Substitutions in a nanobody modeled against a Marinilactibacillus DUF2507 protein

The target is a DUF2507 domain-containing protein from Marinilactibacillus.

Target sequence: MAEELPKNASLDAILLLRDQLLENLLGEEIDDILYWAGKELARQKHAHSVNDLPAMFDLFSFGTLTLENQRKHKLEYRLTGEVVEERLNHHSSASFALETGYLAQQLQVIDQIYTEAIYEVKVRKKEVWITVQSDPKEPLS

Starting nanobody, numbered sequentially along the chain: QVQLQESGGGLVQPGGSLRLSCAASGSDFELYQMGWYRQPPGKQREWVATINSRGIARYADSVKGRFAISRDNAKNTVYLQMNDLKPEDTAVYYCNAADYTTQSWGQGTQVTVSS

Backbone model:
Amino acid sequence: MAEELPKNASLDAILLLRDQLLENLLGEEIDDILYWAGKELARQKHAHSVNDLPAMFDLFSFGTLTLENQRKHKLEYRLTGEVVEERLNHHSSASFALETGYLAQQLQVIDQIYTEAIYEVKVRKKEVWITVQSDPKEPLS
Amino acid sequence: QVQLQESGGGLVQPGGSLRLSCAASGSDFELYQMGWYRQPPGKQREWVATINSRGIARYADSVKGRFAISRDNAKNTVYLQMNDLKPEDTAVYYCNAADYTTQSWGQGTQVTVSS
């Protein structure tokens, strides 16, 4: 028996803006554009320590960020939580490039090493994996 | 789990200098990002400087050119050299140690800059 329950208005706004409006507006270029926008957001909303990053992800409703593997120049993060699950429930090809670019830029500034990142969606598990790769031999632009 | 102990705080006149030290106990000091934060009277704690595990420092705009952070991995110690101190630098200064999953804070040391 289903009842009409109050919905989380903030989550509905996220779904509308991120997974409907921006998708319609940006089309096939959404990942490239949002990756860059994530880097710009990071420049405006600085993390000062690597431990600030999970809290900032919560603040921006990006999801719950967990470091799963750490190597010298490679980090593997898992992004989970209600926001991620609902976005993927409603749009299995939802873009997480904004989150990915934000993370890459924050880590580049914190670590002072050239850094890029990619994401992969695990649709059945309702989670996102973000692989961050750094290269100390590349100059920072 | 690392324990941090700050020292070097005190009262100083405007234009003066002070050096803060933060001794860390525990293993793997060289793997931590070390930092200094401060809490001015009646204000929120704010970032001052960090130095990563490779020795590269970053500074808040308000202290660039006046403060220098450094680390001595052999002594498990991080320093903050504060020059040209101003009344707005008055705060409790906290040492921070962080890796990607955990962080630790010191108890704080008071710095007061007044004429």

All structures and effects on binding are computed estimates, and none has been tested experimentally.

The first candidate combines R58→Y in the binder's CDR2 with D99→Q in CDR3. R58 lies against target V109 and Q112, and the backbone of D99 hydrogen-bonds to target N51. The complex bearing both substitutions is likely far looser than with the starting design. The binder cannot be placed reliably, so neither change can be singled out.

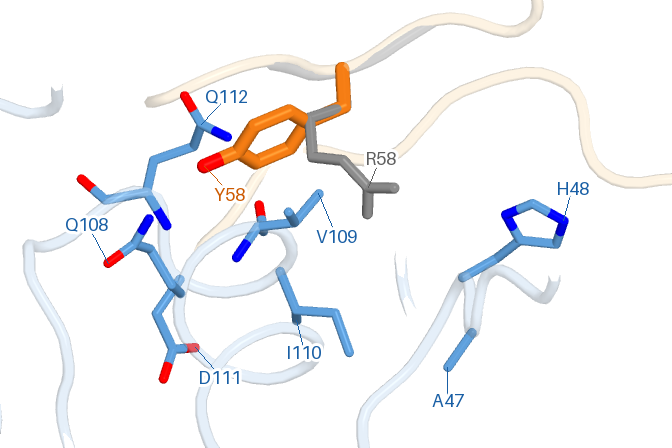
R58→Y overlaid on the earlier pose near target H48, V109 and Q112, with the old side chain gray, the new one orange and target residues blue. Here and below, any dashes link polar atoms that lie close in one sampled model; the text follows the consensus of the predictions, so the two can differ.

The next candidate changes only that CDR3 aspartate, with D99→T. This form of the binder is predicted to grip the target about as tightly as the starting design. T99 keeps the bond to target N51, and binder Y100 gains contact with target L107. Because the bond uses the backbone, it probably does not need aspartate.

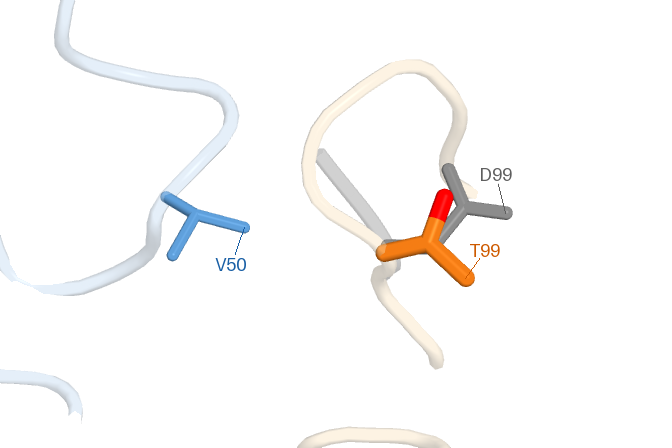
D99→T beside target V50.

Q103→L replaces a CDR3 glutamine that rests against target N51. With this leucine present, the binder's modeled hold stays about the same. L103 also rests on N51, suggesting that a nonpolar side chain of similar size can supply this contact.

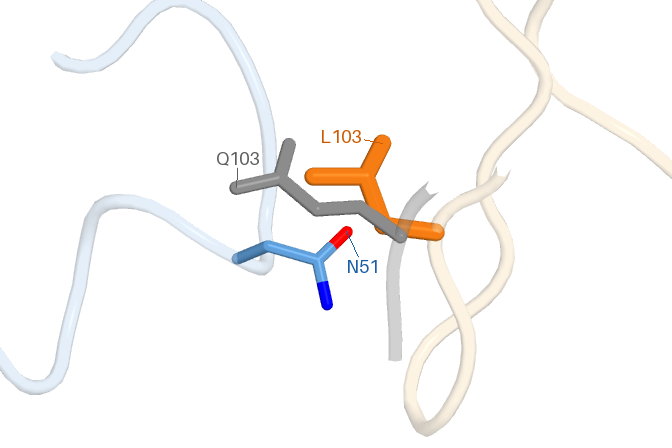
Q103→L beside target N51.

Q33→S shortens a CDR1 side chain that hydrogen-bonds to target S49. The substitution is expected to weaken binding. S33 makes no lasting contact with the target, probably because its hydroxyl cannot reach as far as the glutamine amide.

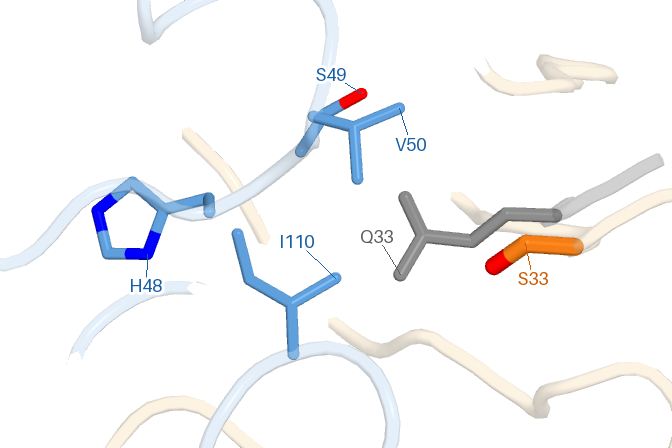
Q33→S near target H48, S49, V50 and I110.

T102→R lengthens a CDR3 residue that only grazes target N51. With it, predicted affinity stays about where it was. R102 likewise only brushes N51, so the added length and charge apparently find no partner.

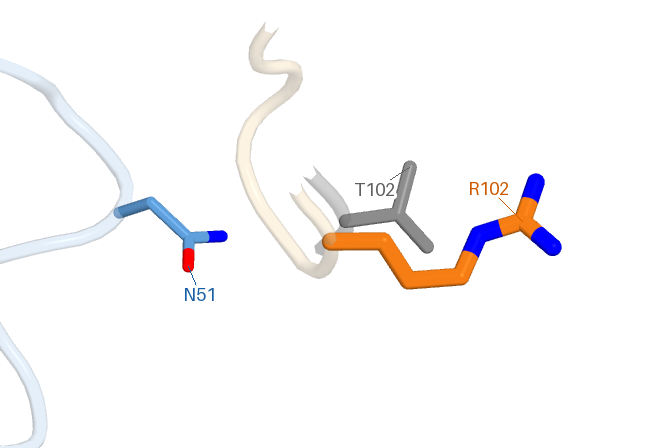
T102→R beside target N51.

Another candidate carries Q33→L, R54→K and D99→E. Q33 bonds to target S49 and D99 to N51, while R54 in CDR2 bonds to the backbone of target D111 and Q112 and leans on I113. The resulting complex is likely far looser than with the starting design. No dependable binding geometry emerges. Leucine cannot make a side-chain hydrogen bond and lysine offers fewer donors than arginine, but the individual effects cannot be separated.

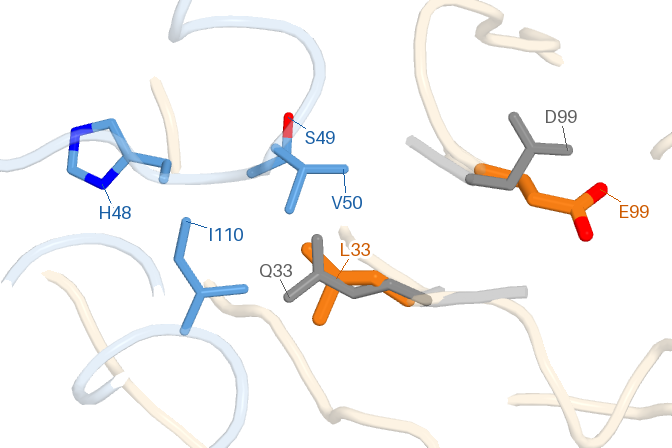
Q33→L and D99→E near target H48, S49, V50 and I110.

I56→F, at a CDR2 residue touching target Q112, is paired with D99→T, at the residue whose backbone bonds to target N51. This form is predicted to grip more tightly and becomes the best design so far, carrying both substitutions forward. F56 still lies against Q112, T99 only skims target V50 and N51, and binder Y100 again reaches target L107. Since D99→T alone changes little, the gain probably depends on phenylalanine, whose flat ring may cover Q112 better.

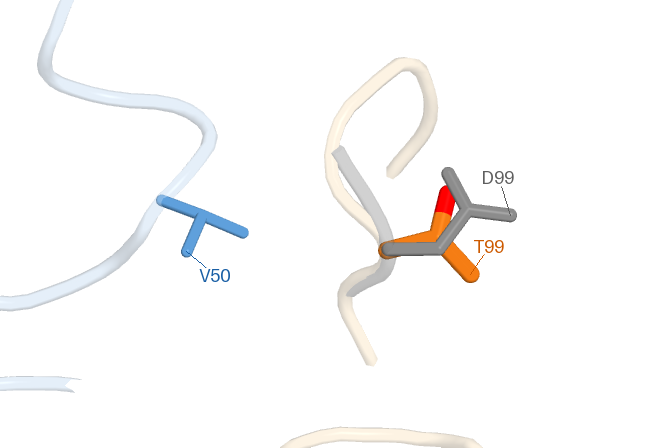
D99→T near target V50, in the candidate that also carries I56→F.

On this background, Q33→Y replaces the glutamine that touches and bonds to target S49. With tyrosine present, the modeled hold tightens, and the substitution is kept. Y33 nestles against target V50, I110 and D111 and hydrogen-bonds to D111. Elsewhere, binder T50 bonds to the backbone of target H48, binder A98 and Q103 respectively touch and bond to target N51, and Y100 leaves L107. Tyrosine plausibly suits this site because its ring covers nonpolar side chains while its hydroxyl reaches an acidic one.

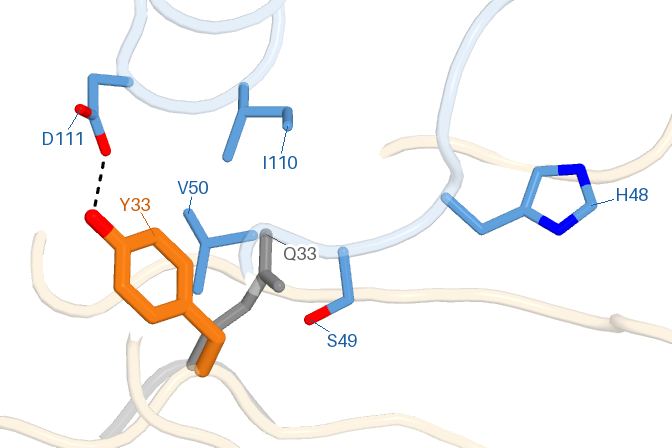
Q33→Y among target S49, V50, I110 and D111.

R58→K and T102→S are tested together. In the best design so far, R58 bonds to the backbone of target A47 and H48 and rests on H48, while T102 grazes target N51. The pair is expected to weaken binding and is dropped. K58 keeps the A47 bond and touches V109 but loses H48, and S102 remains marginal. Lysine's inability to bridge backbone groups as arginine does is a plausible cause, although it is not tested alone.

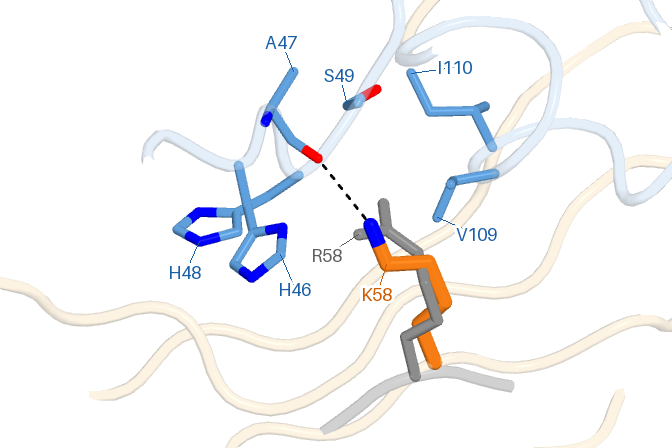
R58→K near target A47, H48 and V109.

Y33→I and F56→H replace the tyrosine against target V50, I110 and D111 and the phenylalanine against target Q112. With both, predicted affinity falls sharply. I33 retains only V50, while H56 still touches Q112. Binder T99 regains its backbone bond to target N51, but A98 loses its contact and Q103 its bond there, and R58 no longer rests on target H48. Isoleucine's shorter reach and lack of a polar tip may contribute, but so may the histidine.

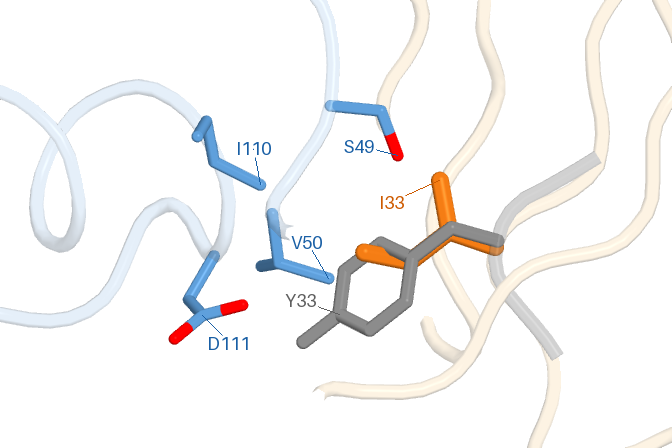
Y33→I near target V50, I110 and D111.

Y33→R puts a positive charge in place of the tyrosine bonded to target D111. The complex is likely far looser than with the best design so far. The model finds no convincing placement, leaving no contacts to explain the loss. A nearby aspartate is evidently not enough to make arginine suitable.

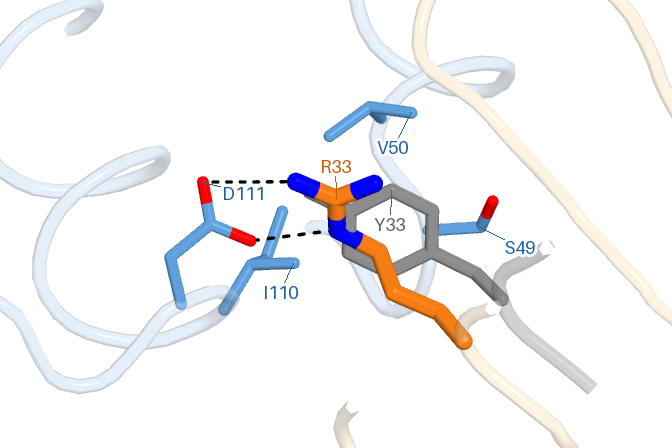
Y33→R near target S49, V50, I110 and D111.

The following candidate combines Y33→E, F56→W and Y100→D. Y33 contacts target V50, I110 and D111, and F56 contacts Q112. Y100, in CDR3, sits against target V50, L67, Q70 and L75 and bonds to D111. This form is predicted to grip far less tightly. Its position on the target is uncertain, and this candidate alone cannot show which change is responsible.

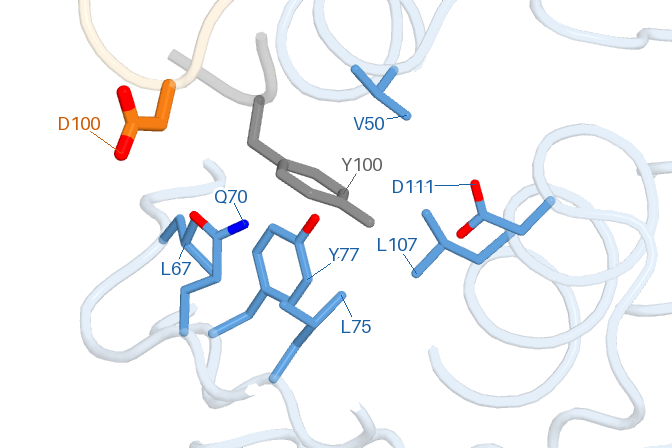
Y100→D overlaid on the earlier pose among target V50, L67, Q70, L75 and D111.

Y33→E alone removes the ring lying on target V50, I110 and D111. With glutamate present, the modeled hold is about unchanged, and Y33 is retained. E33 instead touches and bonds to target S49 and bonds to the V50 backbone. The backbones of binder T99 and T102 bond to target N51, and Y100 regains L107, while A98 loses N51. These new interactions probably offset the missing ring, so an aromatic residue is not the only option here.

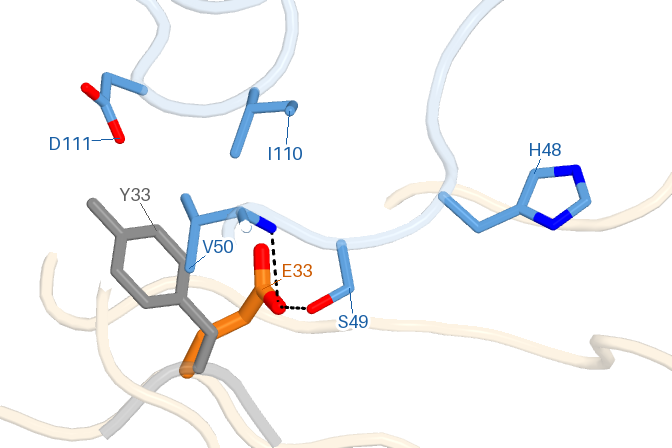
Y33→E near target S49, V50, I110 and D111.

Y100→D alone replaces the tyrosine seated among target V50, L67, Q70 and L75 and bonded to D111. It is expected to weaken binding severely. No reliable complex is modeled. A short, charged side chain probably leaves the largely nonpolar patch uncovered and may repel D111. This substitution could account for the earlier triple's loss by itself, leaving the effect of F56→W unknown.

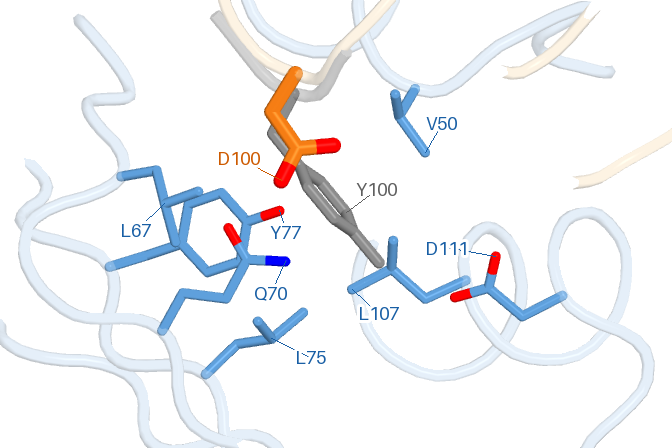
Y100→D among target V50, L67, Q70, L75 and D111.

R54→Y replaces the arginine that bonds to the backbone of target D111 and leans on I113. With it, predicted affinity falls. Y54 keeps the I113 contact but not the bond, and binder A98 loses target N51. Nonpolar contact alone therefore seems insufficient here.

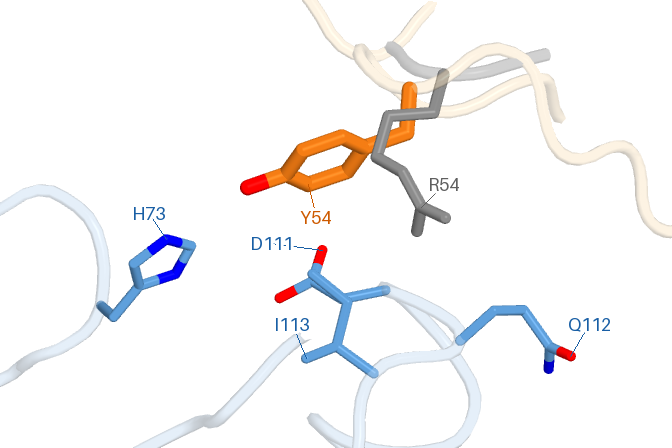
R54→Y near target D111, Q112 and I113.

T50→G, S53→T and G55→D all alter CDR2. Binder T50 bonds to the backbone of target H48, whereas S53 and G55 have no persistent target contact. The complex is likely tighter than with the best design so far, and all three are kept. None of the new residues steadily touches the target, so their contacts do not explain the gain. A change in loop shape is possible, but no single substitution can be credited.

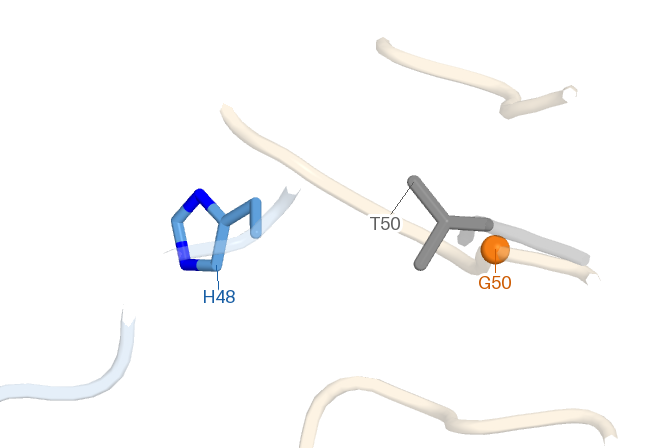
T50→G near target H48.

This last candidate is the best overall. It carries Q33→Y, T50→G, S53→T, G55→D, I56→F and D99→T, has a confidently modeled interface, and is predicted to bind far better than the starting design.

Final sequence: QVQLQESGGGLVQPGGSLRLSCAASGSDFELYYMGWYRQPPGKQREWVAGINTRDFARYADSVKGRFAISRDNAKNTVYLQMNDLKPEDTAVYYCNAATYTTQSWGQGTQVTVSS

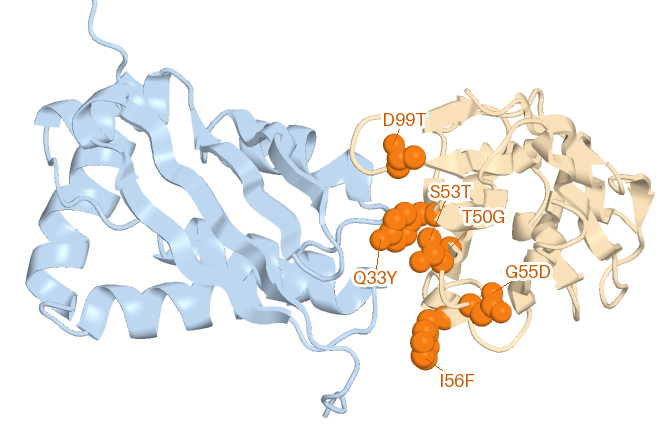
The final complex, with the target pale blue, the binder pale orange and side chains that differ from the start shown as orange spheres.

Against this target, the predictions favor a large aromatic residue at binder position 100, covering target V50, L67, Q70 and L75. Position 33 suits a long side chain that can hydrogen-bond, either tyrosine reaching target D111 or glutamate reaching S49. Arginines are favored at 54, for the target backbone at D111 and Q112, and probably at 58, for the backbone at A47 and H48. Phenylalanine at 56 appears to suit target Q112, and G50, T53 and D55 are favored as a set.

Binder W47 against target H48 and N52 against the backbone of I110 and D111 also support the interface, but are never varied. Near target N51, the models tolerate threonine at 99, arginine at 102 and leucine at 103. They disfavor aspartate at 100, serine or arginine at 33, and tyrosine at 54, and they suggest caution with purely aliphatic residues at 33 or lysine in place of either CDR2 arginine.